# Substitutions in a nanobody against an acyl carrier protein

The target was an acyl carrier protein from Streptosporangiaceae.

Target sequence: MSSEARADQDVRARIRSIILQVAPNPEGVRASETRLIEDLGYHSLALLELGFTMEDEFDLPPLDQAQVQHITTVEEVEDLVLDLLRASAEG

Starting nanobody, numbered sequentially like the target: EVQLVESGGGLVQPGGSLRLSCAASGFTFGDNADAWFRQAPGKEREGVSGIDPEIGSTYYADSVKGRFTISSDNAKNTVYLQMNSLRPEDTAVYYCARLVISEPPDGGDGIDLYWGKGTLVTVSS

Predicted structure:
Amino acid sequence: MSSEARADQDVRARIRSIILQVAPNPEGVRASETRLIEDLGYHSLALLELGFTMEDEFDLPPLDQAQVQHITTVEEVEDLVLDLLRASAEG
Amino acid sequence: EVQLVESGGGLVQPGGSLRLSCAASGFTFGDNADAWFRQAPGKEREGVSGIDPEIGSTYYADSVKGRFTISSDNAKNTVYLQMNSLRPEDTAVYYCARLVISEPPDGGDGIDLYWGKGTLVTVSS
Repeated sequence: MSSEARADQDVRARIRSIILQVAPNPEGVRASETRLIEDLGYHSLALLELGFTMEDEFDLPPLDQAQVQHITTVEEVEDLVLDLLRASAEG
Repeated sequence: EVQLVESGGGLVQPGGSLRLSCAASGFTFGDNADAWFRQAPGKEREGVSGIDPEIGSTYYADSVKGRFTISSDNAKNTVYLQMNSLRPEDTAVYYCARLVISEPPDGGDGIDLYWGKGTLVTVSS
């Protein structure tokens, strides 16, 4: 595994850990297609808390409607955060 | 349509108190939560506090715990942020936000995120 691929997997593991820590029902976890609302029990406040926690942990700006409107799974959160981190590193 | 209007900002000395209000209108049925964010000059917007107005569960950023209190008046569809022991680093534009989970006609749950226009809080001697 390359150093870059390992770094991405480490970041994904951190993201997943935070998602489960914030989740109202972390025992609803499945493989990479675990749904935030339907499986982990996320309601509106938990989603806001997740956003606050991701912003603080990774120095991200608050997410806007266009970025969040299509997110439903744990993997999609991971992909979004990795994309934002790459955009920040190139800026 | 949901509209969020903040009020209560102003100039206050360090150690002082201020209460912000966020009045919501155009309410739609669904799961929702309200939050306060702030943006200091030259910095990224950051989360301050959140509340589920139905059950009263709350969240606070570490930097404001013990000094700020979020609350709601459901009859007025209004959320408050009581800010005590204010410090110069609390100077920022404070924004109200609301997140709504709804069931769109196309199936699945929809996430809608609404922002207010902001109210300025200045903490200075």

All structures and changes in binding described here were predicted by computation, and none was checked by experiment.

## Ile101 to Met

Changing the binder's Ile101 to Met, in CDR3, was disfavored by the calculation. Both side chains lay against target Ile37, His43, Ser44 and Leu47, although binder Ala35 lost its contact with target Phe52. Flexible methionine may have paid a higher price than branched isoleucine to settle into the same site.

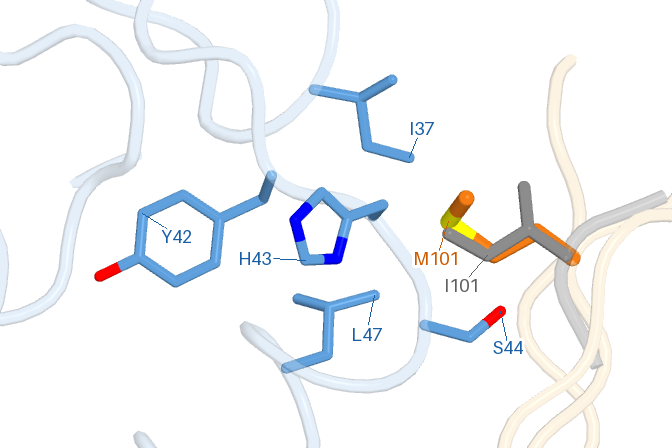
Ile101 to Met near target Ile37, His43, Ser44 and Leu47, with the old side chain gray, the new one orange and target residues blue. In every panel, a dashed line is a polar contact in that particular model; the text follows the consensus of the predictions, so the two can differ.

## Tyr59 to Ala

The substitution of Tyr59 to Ala, in CDR2, was expected to hurt. Tyrosine had covered target Glu49 and Phe52, whereas alanine reached only Glu49. Removing the ring probably left part of a hydrophobic helix face uncovered.

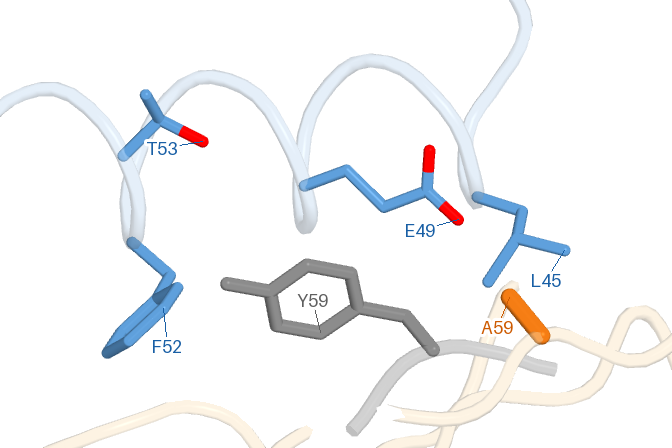
Tyr59 to Ala beside target Glu49 and Phe52.

## Leu113 to Asn

The calculation disfavored Leu113 to Asn, in CDR3. The backbone hydrogen bond to target Gln65 survived, but packing against target Asp64 disappeared, as did the contact of binder Ala35 with target Phe52. Leucine's nonpolar bulk seemed to contribute something that a polar amide could not.

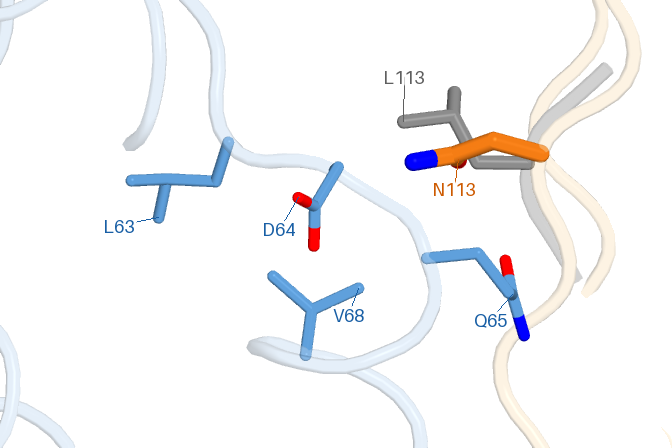
Leu113 to Asn with target Asp64, Gln65 and Val68.

## Tyr59 to Met

Tyr59 to Met, in CDR2, was expected to help, and this design became the running best. Methionine kept the contacts with target Glu49 and Phe52 and added Leu45, while binder framework residue Arg45 gained a salt bridge to target Glu55. A pliable, nonpolar chain may have followed the helix surface better than a rigid ring.

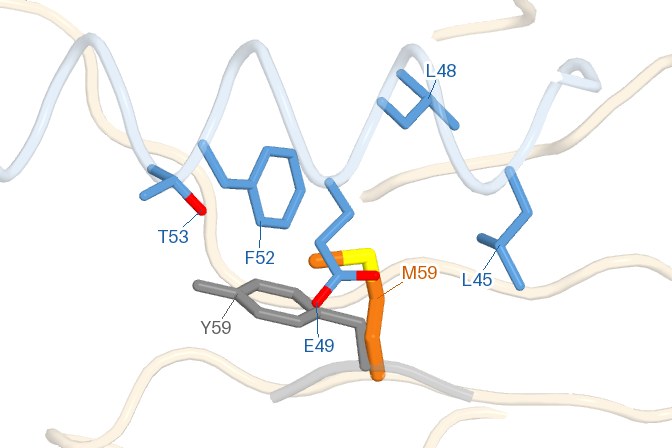
Tyr59 to Met alongside target Leu45, Glu49 and Phe52.

## Asp52 to Asn

Asp52 to Asn, in CDR2, made little difference to the calculation and was not kept. Aspartate had rested against target Leu45, while asparagine only grazed Ser44 and Leu45. Binder Asp31 exchanged its backbone hydrogen bond to target Ser44 for packing, and binder Ala33 gained such a bond, so gains and losses may have balanced.

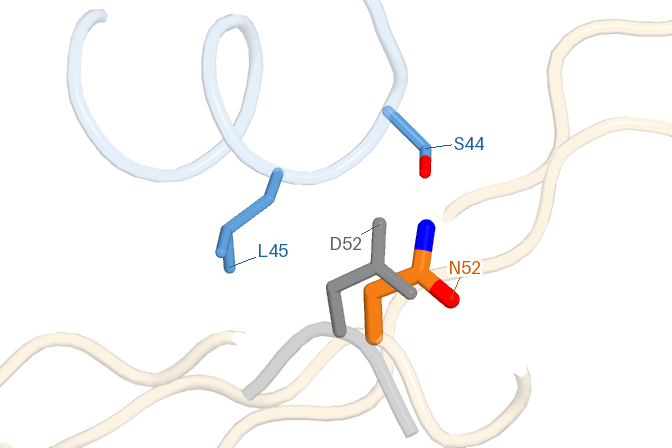
Asp52 to Asn near target Ser44 and Leu45.

## Met59 to Asn

Changing the binder's Met59 to Asn was disfavored relative to the running best. Close packing against target Leu45, Glu49 and Phe52 dwindled to glancing contact. Like the alanine trial, this suggested that the position needed reach and nonpolar surface.

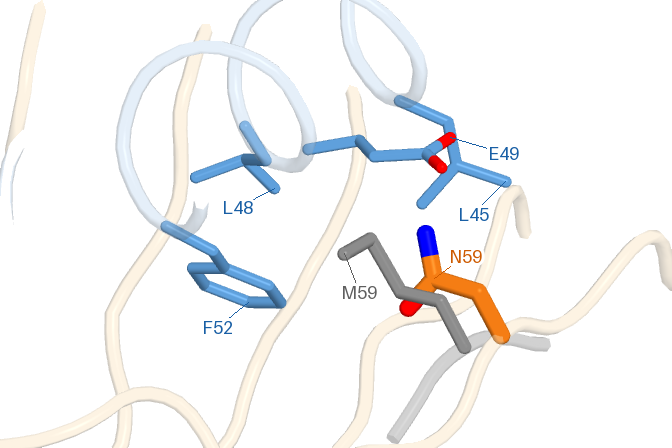
Met59 to Asn with target Leu45, Glu49 and Phe52.

## Ser57 to Trp

Ser57 to Trp, in CDR2, was expected to hurt. Despite its size, tryptophan merely brushed target Leu45, as serine had, and the salt bridge from binder Arg45 to target Glu55 was lost. The large ring apparently found no surface to bury itself against.

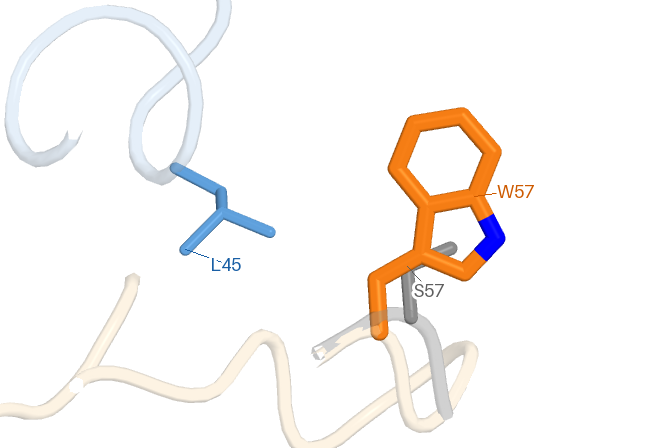
Ser57 to Trp beside target Leu45.

## Asp52 to Asn, Val100 to Met, Asp112 to Ser and Leu113 to Phe

This trial combined Asp52 to Asn in CDR2 with Val100 to Met, Asp112 to Ser and Leu113 to Phe in CDR3, and the calculation disfavored the set. Asn52 loosened from target Leu45, Met100 found no lasting partner, and Ser112 lacked aspartate's hydrogen bond to target Gln65. Phe113 kept its backbone bond to Gln65 but leaned on target Leu48, where leucine in the running best had met Val68.

Binder Arg45 also lost its salt bridge, and binder Asp109 its contact with target Ile37. No single substitution could be blamed.

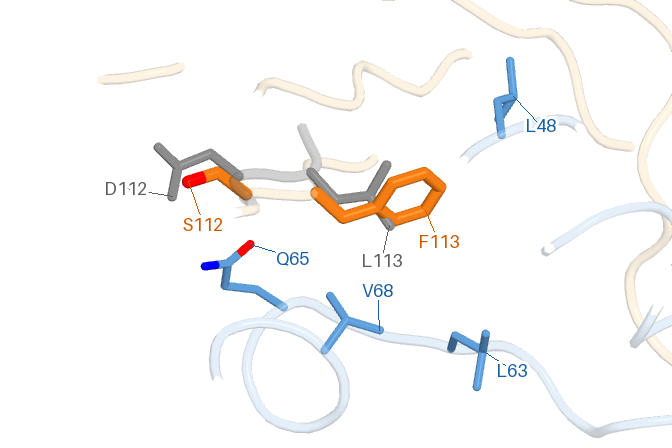
Leu113 to Phe and Asp112 to Ser with target Leu48, Gln65 and Val68.

## Ala33 to Ser

The calculation favored Ala33 to Ser, in CDR1, and it joined Met59 in the running best. Alanine had nestled against target Ser44, Leu45 and Leu48. Serine stayed against Ser44 and Leu45, hydrogen-bonded to Ser44 through both backbone and side chain, and also bonded to the backbone of Leu45. A small hydroxyl probably satisfied these polar groups at the start of a target helix without crowding them.

Elsewhere in the binder, Met59 reached target Leu48, Asp31 traded its backbone bond to target Ser44 for packing, and Arg45 lost its salt bridge. That bridge was therefore apparently dispensable.

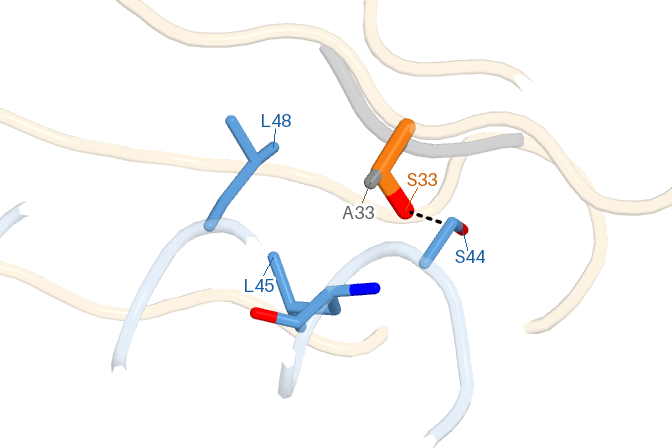
Ala33 to Ser near target Ser44, Leu45 and Leu48.

## Met59 to Tyr, Asp109 to Tyr, Gly110 to Lys and Leu113 to Ala

Together, Met59 to Tyr in CDR2 and Asp109 to Tyr, Gly110 to Lys and Leu113 to Ala in CDR3 were expected to hurt. Tyr59 gave up target Leu45 and Leu48, Ala113 gave up target Val68, and binder Trp115 lost a hydrogen bond to the backbone of target Leu63. Tyr109 lay against target Ile37 and Glu38, and Lys110 skimmed target Gln69. The lost hydrophobic packing may have outweighed any gain, though the effects were not separated.

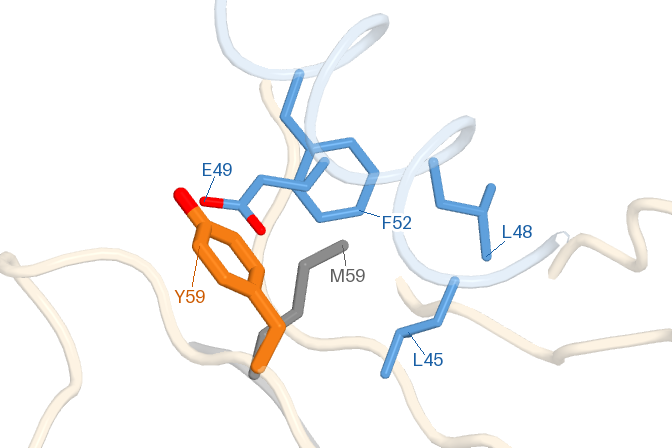
Met59 to Tyr alongside target Leu45, Leu48, Glu49 and Phe52.

## Asp52 to Asn in the presence of Ser33

The binder's Asp52 to Asn, repeated with Ser33 in place, was essentially neutral and was not carried forward. Packing against target Leu45 again gave way to light contact with Ser44 and Leu45. The negative charge seemed to matter little in either setting.

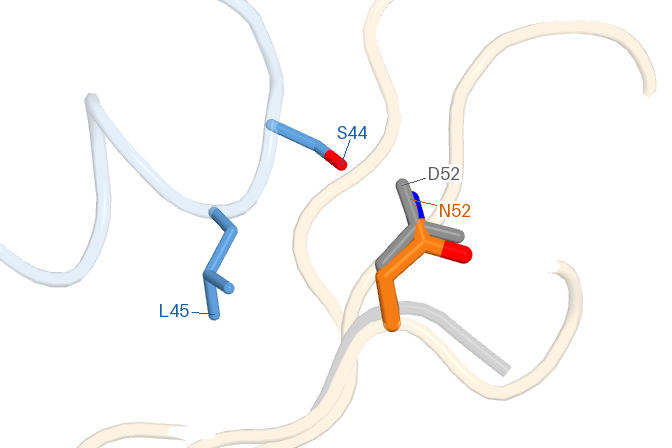
Asp52 to Asn beside target Ser44 and Leu45.

## Ser33 to Asn

Ser33 to Asn, in CDR1, was strongly disfavored by the calculation. The binder could no longer be placed reliably on the target, so no new contacts could be described. The larger amide plausibly did not fit where serine had bonded to target Ser44 and Leu45.

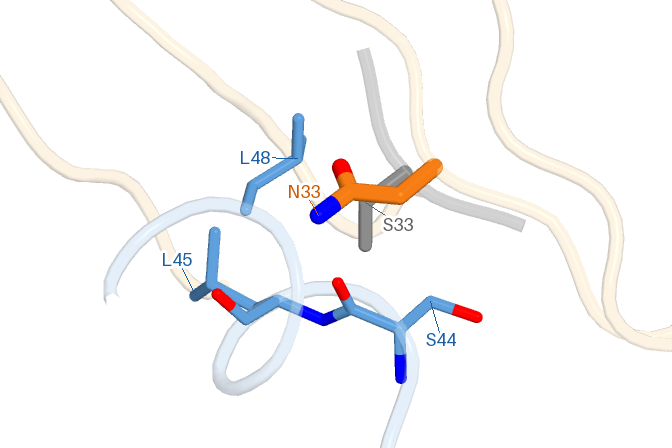
Ser33 to Asn with target Ser44, Leu45 and Leu48.

## Asn32 to Thr, Asp109 to Tyr, Gly110 to Lys and Asp112 to Ser

The combination of Asn32 to Thr in CDR1 with Asp109 to Tyr, Gly110 to Lys and Asp112 to Ser in CDR3 was expected to help, and all four entered the running best. Asp109 had touched target Ile37 while holding a negative charge near target Glu38, whereas tyrosine packed against both. Lys110 lightly met target Gln65 and Gln69, where glycine had made no stable contact.

Thr32 lacked the earlier backbone hydrogen bond to target Ser44, and Ser112 the bond to target Gln65, but the backbone of binder Gly47 gained one to target Glu55. Removing two carboxylates and adding a lysine may have eased repulsion from this acidic target, although the credit belonged to the group.

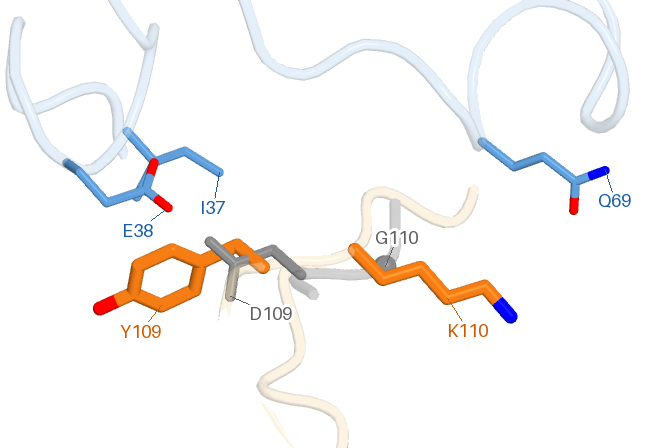
Asp109 to Tyr and Gly110 to Lys with target Ile37, Glu38 and Gln69.

## Pro104 to Leu

The calculation was largely indifferent to Pro104 to Leu, in CDR3, and proline stayed. Neither residue engaged the target consistently. The backbone bond from binder Gly47 to target Glu55 disappeared at no evident cost.

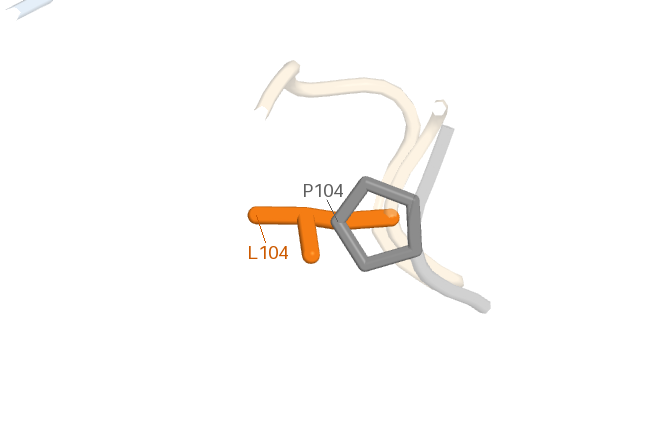
Pro104 to Leu, with no target residue near enough to draw.

## Ser33 to Asp

Ser33 to Asp, in CDR1, was expected to hurt greatly. Aspartate reproduced serine's hydrogen bonds and packing with target Ser44 and Leu45, and only the contact of binder Ala35 with target Phe52 was lost. The contacts thus did not explain so large a penalty. One possible cause was the cost of stripping water from a carboxylate in a tight site near binder Asp31.

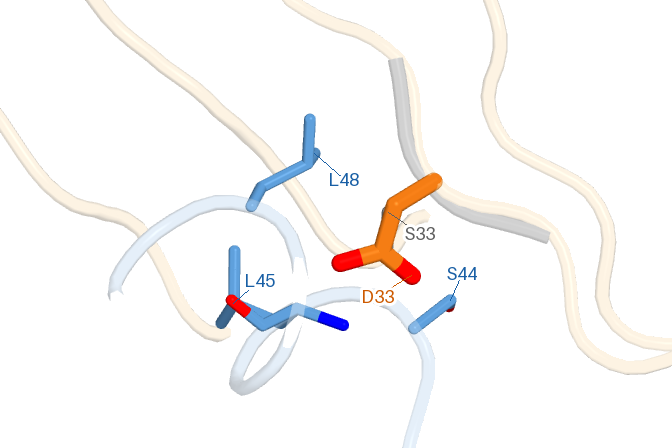
Ser33 to Asp near target Ser44, Leu45 and Leu48.

## Ser102 to Thr

Ser102 to Thr, in CDR3, was expected neither to help nor to hurt, and was not retained. Neither side chain held a contact with the target, so the added methyl group presumably had nothing to act on.

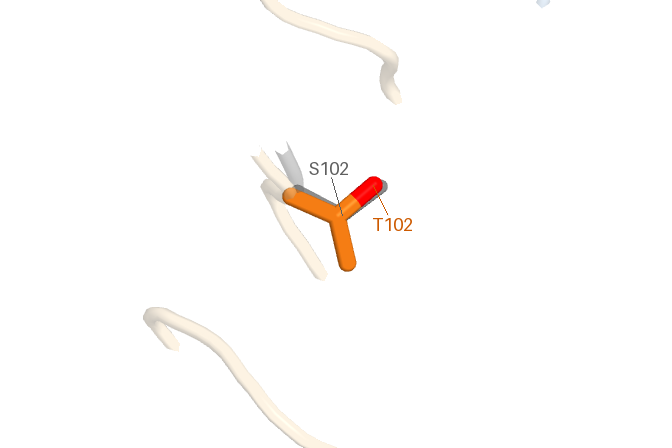
Ser102 to Thr, with no target residue close enough to be shown.

## Asp31 to Tyr, Ser33 to Leu, Tyr109 to Gly and Leu113 to Phe

Asp31 to Tyr and Ser33 to Leu in CDR1, made with Tyr109 to Gly and Leu113 to Phe in CDR3, were heavily disfavored by the calculation. The binder sat differently on the target. Tyr31 made no persistent contact and Leu33 met only target Leu48, so the hydrogen bonds from these positions to target Ser44 and Leu45 were gone.

Gly109 left target Ile37 and Glu38 and bonded backbone to backbone with Gln65. Phe113 exchanged its bond to Gln65 for packing against target Gly51, Phe52, Glu55 and Leu63. These new contacts probably could not replace the polar anchor in CDR1, though no substitution was isolated.

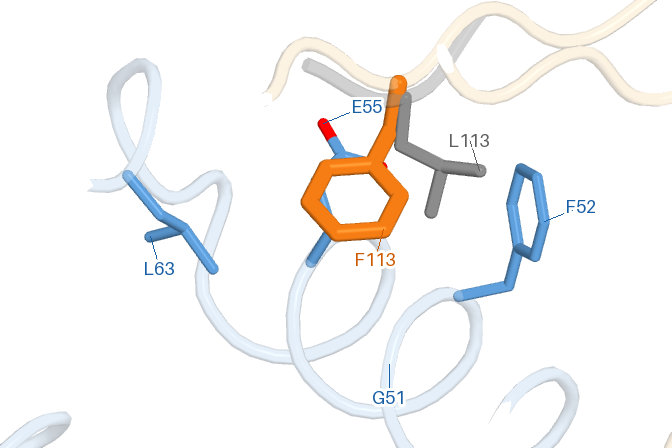
Leu113 to Phe, with the old binder laid onto the new pose, near target Gly51, Phe52, Glu55 and Leu63.

## Ile101 to Val

Ile101 to Val, in CDR3, came out about level with the running best, which stood unchanged. Valine kept the contact with target Ser44 but fell short of Ile37, His43 and Leu47. Methionine had kept all of these in the starting design and fared worse, so a compact, β-branched shape may have mattered more than reach.

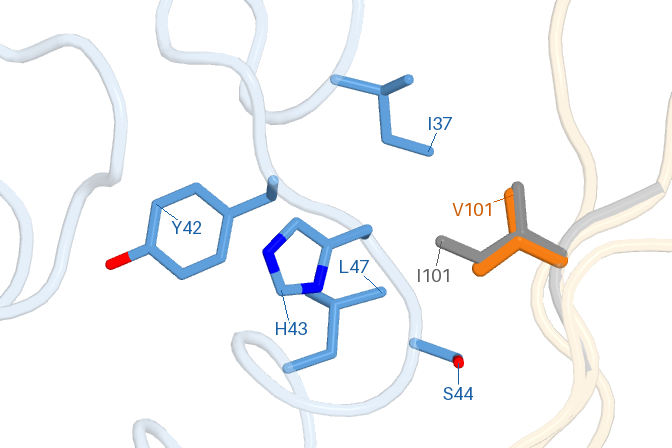
Ile101 to Val beside target Ile37, His43, Ser44 and Leu47.

## The final design

The best design overall carried Asn32 to Thr, Ala33 to Ser, Tyr59 to Met, Asp109 to Tyr, Gly110 to Lys and Asp112 to Ser. The calculation strongly favored it over the start, and its interface was predicted with confidence.

Final sequence: EVQLVESGGGLVQPGGSLRLSCAASGFTFGDTSDAWFRQAPGKEREGVSGIDPEIGSTMYADSVKGRFTISSDNAKNTVYLQMNSLRPEDTAVYYCARLVISEPPDGGYKISLYWGKGTLVTVSS

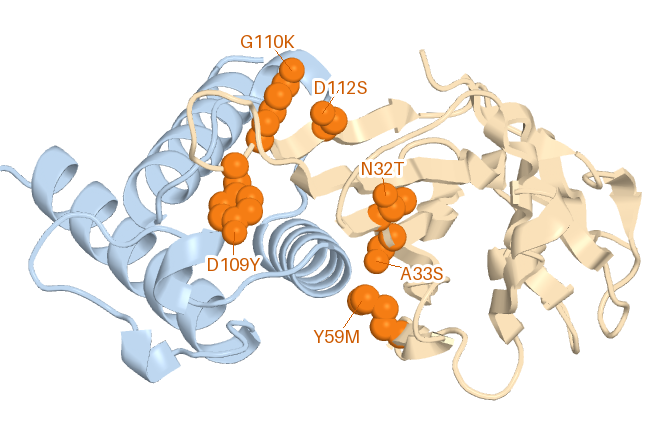
The whole final complex, with the target pale blue, the binder pale orange and side chains that differ from the start as orange spheres.

## What the predictions favored

The modelled interface paired a small polar anchor with broad hydrophobic cover. Binder Asp31 and Ser33 formed the anchor around target Ser44 and Leu45. Serine was the favored residue at position 33, ahead of alanine, while asparagine and aspartate were very costly. Binder Ala35, Phe37 and Met59 covered the helix bearing target Leu48 and Phe52. Position 59 did best with long, flexible, nonpolar methionine, and less well with an aromatic, tiny or polar side chain.

In CDR3, Leu99, Ile101 and Ile111 gathered around target Leu47, with isoleucine or valine suiting position 101. Leu113 bonded through its backbone to target Gln65, and every design that replaced it was disfavored, although only asparagine was tried alone. A less acidic loop, with Tyr109 against target Ile37 and Glu38, was favored as part of a combined change.

The substitutions tried at binder positions 52, 102 and 104 offered no predicted gain. The predictions argued against tryptophan at 57, methionine at 101, reduced nonpolar contact at 59 and, above all, extra bulk or negative charge at 33.